The target was the protein ApaG from Pseudomonadota.

Target sequence: MTVTNSKIPEIEIVTVTDYVPQQSDPKNKRFVFYYTITIRNHSPIACQLMSRHWVIIDANRKVEEIYGEGVIGEQPVIAPGGEYQYSSGAVLETEIGTMEGRYFMIVSDASTTDEFEIPIPKFTLTVPRVLH

Starting antibody Fv (heavy chain H:, light chain L:, each numbered sequentially): VH: QVQLVQSGAEVKKPGASVKVSCKASGYTFTDHIINWVRQAPGQGLEWMGWINPDDDFTDYAQKVQGRVTMTADTSTSTAYMDLRSLRSDDTAVYYCARQINSYSSQAFDVWGQGTTVTVSS VL: DIVMTQTPLSLSVTPGQPASISCKSSQSLEDFFGNKLLYWYLQKPGQPPQLLIYEADKRASGVPDRFSGSGSGTDFTLKISRVEAEDVGIYYCMQFSPHSYTFGQGTKVEIK

Co-folded model of the target and the binder:
């Protein structure tokens, strides 16, 4: 259990990744990965996801940064004790890489709107090497 | 002309295994994923899994996970589906199908003729 | 799991008349690259399935232009502008996702 700052809502980020060989083409350095993000709101107040920042690094240390409003065209409100899950994709030129980033969120109540950032812990995108 | 030709009909008892073959011709075998789809009598189509002959990667439908092995022999351009611990509800026509070689689509553009597998005591 | 629902499940058509088949999914079938991961197959009596439509609206090679597909998101349609005797069979929609391909229940098309 991590110690949380009482000023920032407790938000849990869970990631799952999949290599998608059906959409990949290794001969042309195209490696497609889907990732599924689960955002769980463990706080007593509703939080709204407003925007995202991603840093994607491949095995050649090529860096791609993405900033955008919402996720998958939405700015979801995540109820107290609730969760929101979505999937998206990344294309790498290498068999392995990493993603990490931040979500920019707000808390809305009758009197205030507070902005805060939630880090997305680094996770690995990899072609399975031992499955044959 | 692109063609997938499957092995002949099989009659098996519960608990046995069956291995269906799917011989490809008319294209580069390693360029296309092979899917396996079955159809129980009077029922719809049910996807079972795929194999990529280029690297032997597979993925299996949850319902048959643990009982199926899909393999490919590139020297003979033949895919195989081995289904073990057969039950009466495995009675079906089994098809192999070639997936098109496209990033944007996962359609099955060529199908084998089907192999009837009957499981009865 | 993505649920695929076809309507109607059975359709009797006067020769030369149009037919329309609906396929609805529980989740969007548009991928992150803008592709529509929805496919239509026809299974004629006693035959294996054959590809009719890929990417929701593209006809496979050799498929007559009386067949057309449309739709986006969760709602897709196959239309036959004028049904012919050779069009009899069961029509299936199919979706792709990384760990599963799912077929609709099928729509049987008959000539009345």
């Amino acid at each position: 259990m991590t110690v949380t700052n009482s000023k920032i809502p407790e938000i849990e980020i869970v990631t799952v990744t999949d290599y998608v060989p059906q959409q990949s083409d290794p001969k042309n350095k195209r490696f497609v990965f889907y990732y599924t993000i689960t955002i769980r709101n463990h706080s007593p107040i509703a939080c709204q996801l407003m925007s995202r920042h991603w840093v994607i690094i491949d095995a050649n240390r090529k860096v791609e940064e993405i900033y955008g409003e919402g996720v998958i065209g939405e700015q979801p409100v995540i109820a107290p004790g609730g969760e929101y899950q979505y999937s998206s994709g990344a294309v790498l030129e290498t068999e392995i890489g990493t993603m990490e980033g931040r979500y920019f969120m707000i808390v809305s109540d009758a009197s205030t709107t507070d902005e805060f950032e939630i880090p997305i812990p680094k996770f690995t995108l990899t072609v399975p090497r031992v499955l044959h | 002309q692109v063609q997938l030709v499957q092995s002949g009909a099989e009659v098996k008892k519960p608990g046995a295994s069956v291995k269906v073959s799917c011989k490809a011709s008319g294209y580069t075998f390693t360029d296309h994923i092979i899917n396996w789809v079955r159809q129980a009598p009077g029922q719809g189509l049910e996807w079972m899994g795929w194999i990529n002959p280029d690297d032997d990667f597979t993925d299996y439908a949850q319902k048959v996970q643990g009982r199926v092995t899909m393999t490919a022999d590139t020297s003979t351009s033949t895919a195989y589906m081995d289904l073990r611990s057969l039950r009466s509800d495995d009675t079906a026509v089994y098809y192999c199908a070639r997936q098109i070689n496209s990033y944007s689509s996962q359609a099955f553009d060529v199908w084998g003729q089907g192999t009837t597998v009957t499981v009865s005591s | 799991d993505i649920v695929m629902t076809q309507t109607p499940l059975s359709l009797s058509v006067t020769p030369g008349q149009p037919a329309s088949i609906s396929c609805k999914s529980s989740q969007s079938l548009e991928d992150f690259f803008g592709n529509k991961l929805l496919y239509w197959y026809l299974q004629k009596p006693g035959q294996p399935p054959q590809l009719l439509i890929y990417e929701a609206d593209k006809r496979a090679s050799g498929v007559p232009d009386r067949f057309s597909g449309s739709g986006s998101g969760t709602d897709f349609t196959l239309k036959i502008s004028r049904v012919e005797a050779e069009d009899v069979g069961i029509y299936y929609c199919m979706q792709f996702s990384p760990h599963s391909y799912t077929f609709g229940q099928g729509t049987k098309v008959e000539i009345k």

All structures and binding effects described here were computed rather than measured, and may be mistaken.

## Variant 1: H:D31Q/L:L37W

H:D31Q/L:L37W was predicted to be very harmful. In the starting design, H:D31 in CDR-H1 formed a salt bridge with target K27, and L:L37 in CDR-L1 grazed target Q23. The variant gave no reliable pose, so the lost charge and the added bulk both remained possible causes.

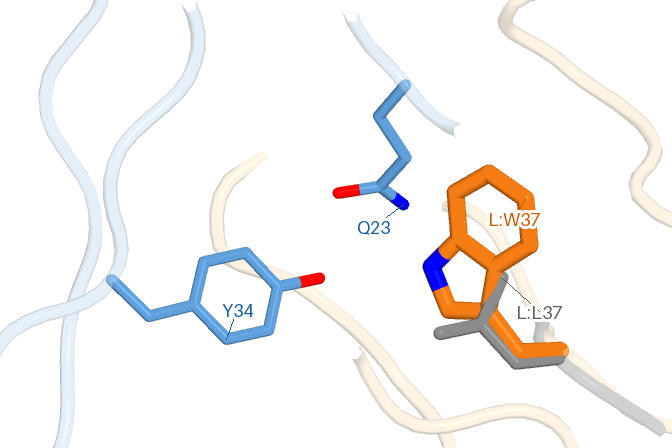
L:L37W laid onto the parent's pose near target Q23 and Y34, with the old side chain gray, the new one orange and target residues blue. The close-ups each come from a single predicted structure, whose polar contacts are dashed; a bond that most other predictions lack is treated as absent in the text.

## Variant 2: H:I33F

H:I33F, in CDR-H1, was predicted to be very helpful and entered the parent sequence. Isoleucine had rested against target Q22, while phenylalanine covered P21 as well. The broader ring probably suited this spot because aromatic faces stack well against proline.

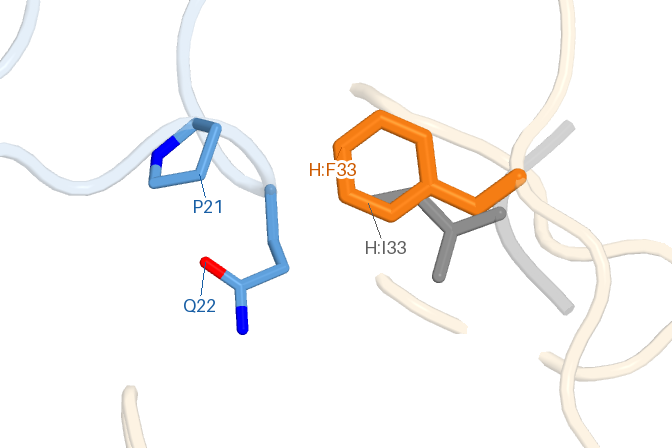
H:I33F beside target P21 and Q22.

## Variant 3: H:S102K/L:D31L

The prediction for H:S102K/L:D31L was strongly harmful. In CDR-H3, H:K102 only brushed the target, as serine had. L:D31L exchanged a hydrogen bond to target Q23 for nonpolar contact with Y34. The pose shifted and H:D31 lost its salt bridge to target K27, but neither change could be blamed alone.

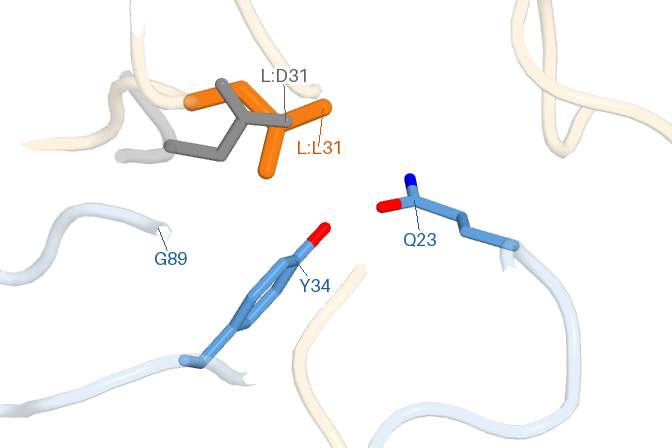
L:D31L with target Q23, Y34 and G89, the old binder laid onto the new pose.

## Variant 4: H:F33H/H:D56Q

Together, H:F33H/H:D56Q were predicted to do great harm. Histidine still lay against target P21 and Q22, while H:D56Q in CDR-H2 gave up a faint contact with target H132. Elsewhere, H:Q106 lost a hydrogen bond to the target's Q22 backbone. The smaller, more polar ring may have covered the proline less well, though its effect was not isolated.

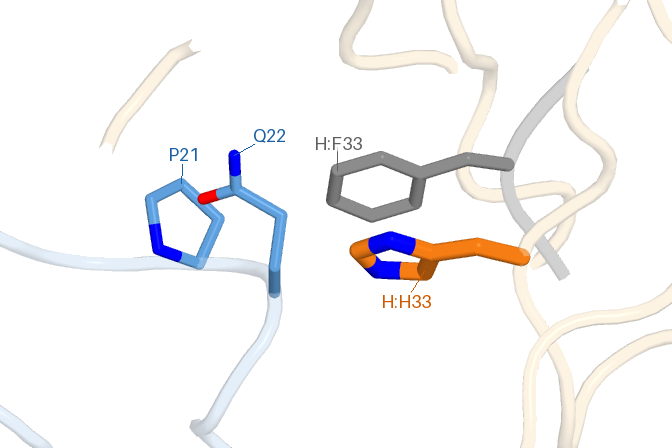
H:F33H against target P21 and Q22.

## Variant 5: L:F32H/L:F96N

L:F32H/L:F96N came out as very harmful in the prediction. In the parent sequence, L:F32 in CDR-L1 lay across target Y34 and S87 to G89, and L:F96 in CDR-L3 met target Q22 and Q23. With both made polar, the antibody could not be placed with confidence, perhaps for lack of hydrophobic surface.

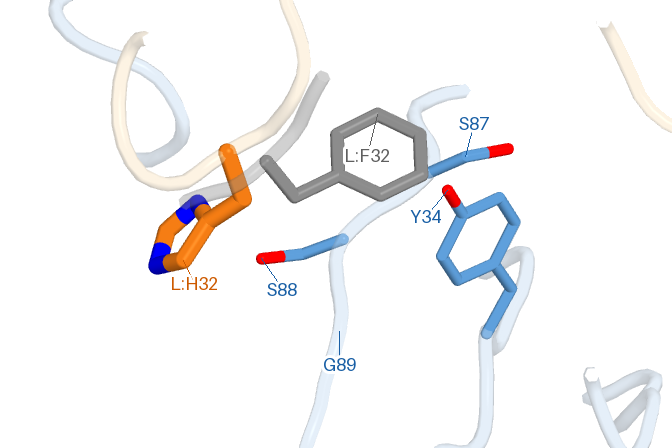
L:F32H laid onto the parent's pose, with target Y34, S87, S88 and G89.

## Variant 6: L:F32N/L:F33Y

A large harmful effect was predicted for L:F32N/L:F33Y. Asparagine replaced the broad contact of L:F32 with hydrogen bonds to target S88 and the G89 backbone. L:Y33 kept target V91 but left V32 and G89, and L:D31 lost its bond to target Q23. The new polar bonds apparently did not repay these losses.

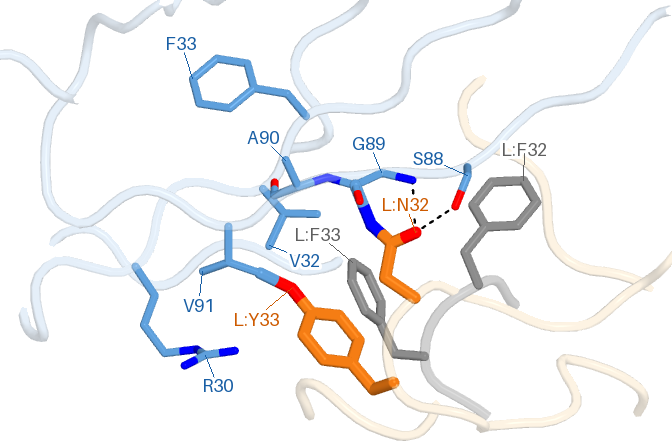
L:F32N/L:F33Y among target R30, V32, F33 and S88 to V91.

## Variant 7: H:S102D/H:Y103A

The CDR-H3 pair H:S102D/H:Y103A was predicted to be harmful. H:Y103 had leaned on target R30 and hydrogen-bonded through its backbone to target Q23, whereas alanine simply touched Q23. H:D102 found no stable partner where serine had skimmed target Q22 and Q23. Either the lost contacts or the unpaired charge could have been responsible.

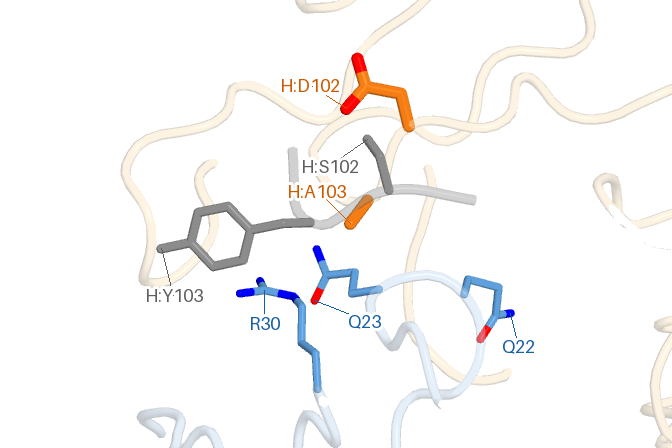
H:S102D/H:Y103A near target Q22, Q23 and R30.

## Variant 8: L:D31Q/L:H99N

L:D31Q/L:H99N was predicted to be severely harmful. L:D31 had hydrogen-bonded to target Q23, and L:H99 in CDR-L3 had both bonded to and rested against target D18. No dependable pose emerged. Amides can also form hydrogen bonds, so length, shape or charge may have mattered at one or both sites.

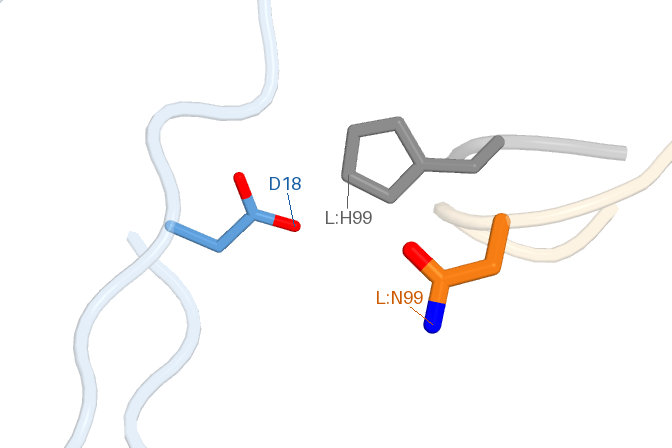
L:H99N laid onto the parent's pose beside target D18.

## Variant 9: L:F96V

L:F96V was predicted to be harmless but no improvement, and was not kept. Phenylalanine had pressed against target Q22 and Q23, while valine scarcely reached Q22. That target residue lost contact with H:W50 but gained a hydrogen bond with the L:S97 backbone, which may have offset the missing ring.

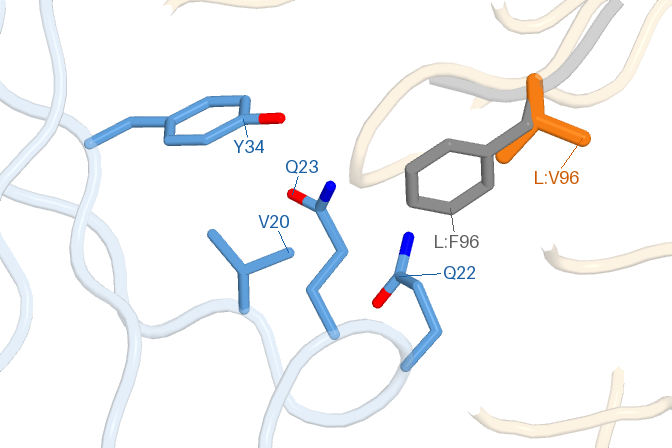
L:F96V with target V20, Q22, Q23 and Y34.

## Variant 10: H:Y103T/L:F33D

Predicted to be helpful, H:Y103T/L:F33D was carried into the parent sequence. Threonine contacted target Q23 and R30, without the earlier backbone hydrogen bond. L:F33D traded contact with target V32, G89 and V91 for a salt bridge to R30, while L:F32 took over both valines. The pair plausibly added a charge interaction while leaving the hydrophobic patch covered.

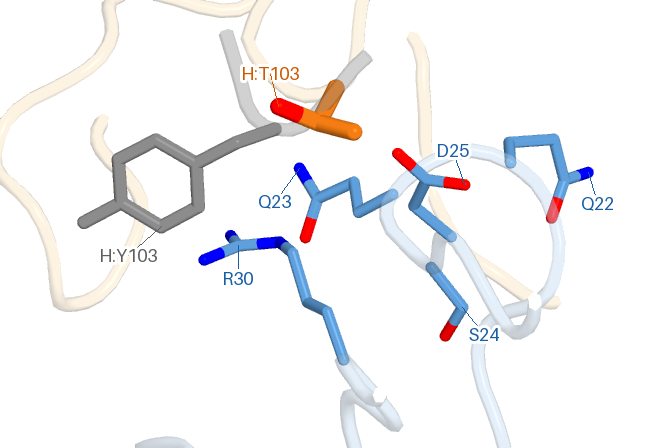
H:Y103T beside target Q22 to D25 and R30.

## Variant 11: H:T103D/L:D31S

The computed effect of H:T103D/L:D31S was very harmful. It put a charge where threonine had met target Q23 and R30, and shortened the light-chain residue that bonded to Q23. Disturbing both neighbours of that glutamine might have been costly, but there was no trustworthy pose to confirm it.

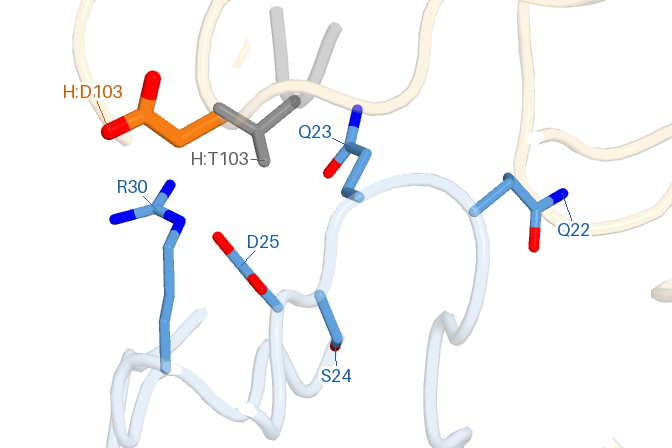
H:T103D with target Q22 to D25 and R30.

## Variant 12: H:T103D/L:D31Y

H:T103D/L:D31Y was also predicted to be very harmful. The same partners of target Q23 were replaced, and again the pose was uncertain. The shared H:T103D was a reasonable suspect despite the nearby positive charge of target R30, but both variants also removed L:D31.

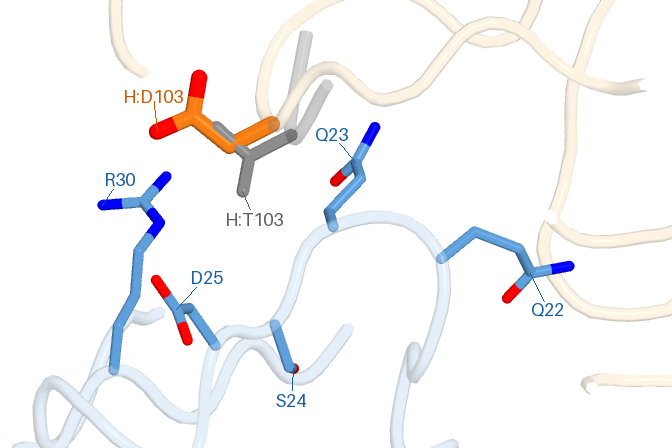
H:T103D near target Q22, Q23, S24, D25 and R30.

## Variant 13: L:D31L

On its own, L:D31L was predicted to be highly harmful. Leucine reached target Y34 but could not keep aspartate's hydrogen bond to Q23. L:F32 also left target V32, and L:D33 lost its salt bridge to target R30. This suggested that the bond to Q23 helped hold CDR-L1 in place.

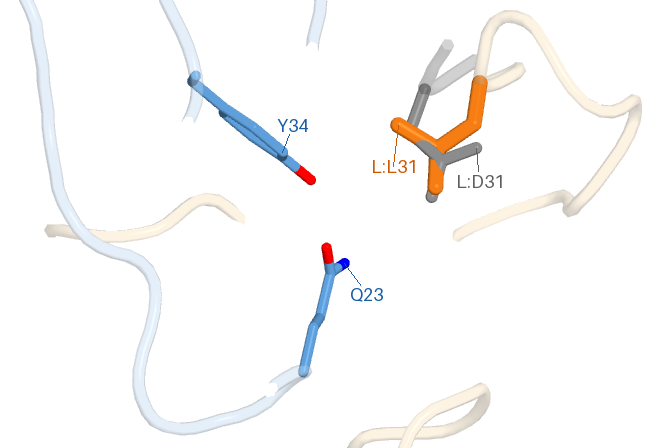
L:D31L beside target Q23 and Y34.

## Variant 14: L:D31W/L:D33L

L:D31W/L:D33L was predicted to be helpful, and both changes joined the parent sequence. Tryptophan preserved a hydrogen bond to target Q23 while lying against V20, Q23 and Y34. L:L33 gave up the salt bridge to target R30 for contact with V91, and H:Q106 gained a bond to target Q23. Unlike leucine at L:31, an indole offers both nonpolar surface and a hydrogen-bond donor, which may explain the contrast, although L:D33L could share the credit.

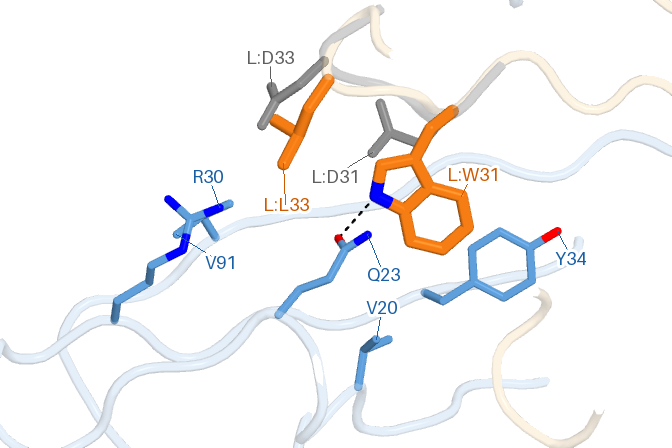
L:D31W/L:D33L among target V20, Q23, R30, Y34 and V91.

## Variant 15: H:F33Y/H:Q99Y

For H:F33Y/H:Q99Y, the prediction was very harmful. H:Y33 stayed on target P21 and Q22 and added a hydrogen bond to the P21 backbone. In CDR-H3, H:Y99 bonded to the backbone of target Q22, a residue that H:Q99 had only grazed. However, H:T103 lost target Q23 and R30, and H:Q106 lost target Q22, so the extra bulk may have displaced the loop.

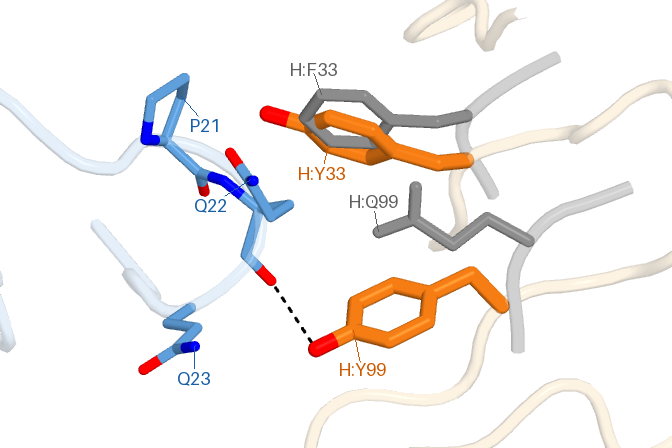
H:F33Y/H:Q99Y around target P21, Q22 and Q23.

## What the predictions favored

The best design was variant 14, which differed from the start by H:I33F/H:Y103T/L:D31W/L:F33L. It was predicted to be far better than the start, with moderate confidence in its modelled interface.

Final sequence: VH: QVQLVQSGAEVKKPGASVKVSCKASGYTFTDHFINWVRQAPGQGLEWMGWINPDDDFTDYAQKVQGRVTMTADTSTSTAYMDLRSLRSDDTAVYYCARQINSTSSQAFDVWGQGTTVTVSS VL: DIVMTQTPLSLSVTPGQPASISCKSSQSLEWFLGNKLLYWYLQKPGQPPQLLIYEADKRASGVPDRFSGSGSGTDFTLKISRVEAEDVGIYYCMQFSPHSYTFGQGTKVEIK

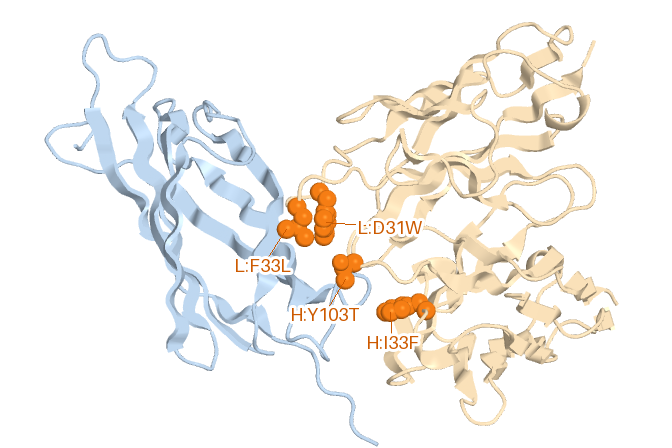
The final complex, with the target pale blue, the binder pale orange and side chains that differ from the start as orange spheres.

The predictions favored a binder that enclosed the target's P21 to Q23 loop with aromatic rings and hydrogen bonds. Phenylalanine at H:33, sharing target P21 and Q22 with H:W50, was the only gain traced to a single change. L:Y101 bonded to target Q22 and H:Q106 to target Q23, while threonine sufficed at H:103. At L:31, the favored designs kept a bond to target Q23, through aspartate or, in the best, tryptophan.

On the neighbouring strands, the preferred arrangement had L:F32 covering target V32 and S88 to V91, and L:H99 bonding to target D18, though neither position was varied alone. L:33 accepted aspartate or leucine alongside other changes, and L:96 tolerated valine.

The predictions argued against leucine at L:31 and, on the weaker evidence of paired changes, against polar residues at L:32, aspartate at H:103, histidine at H:33 and tyrosines at both H:33 and H:99. New hydrogen bonds did not rescue variants that pulled L:F32's position off its broad nonpolar contact or drew CDR-H3 from its partners.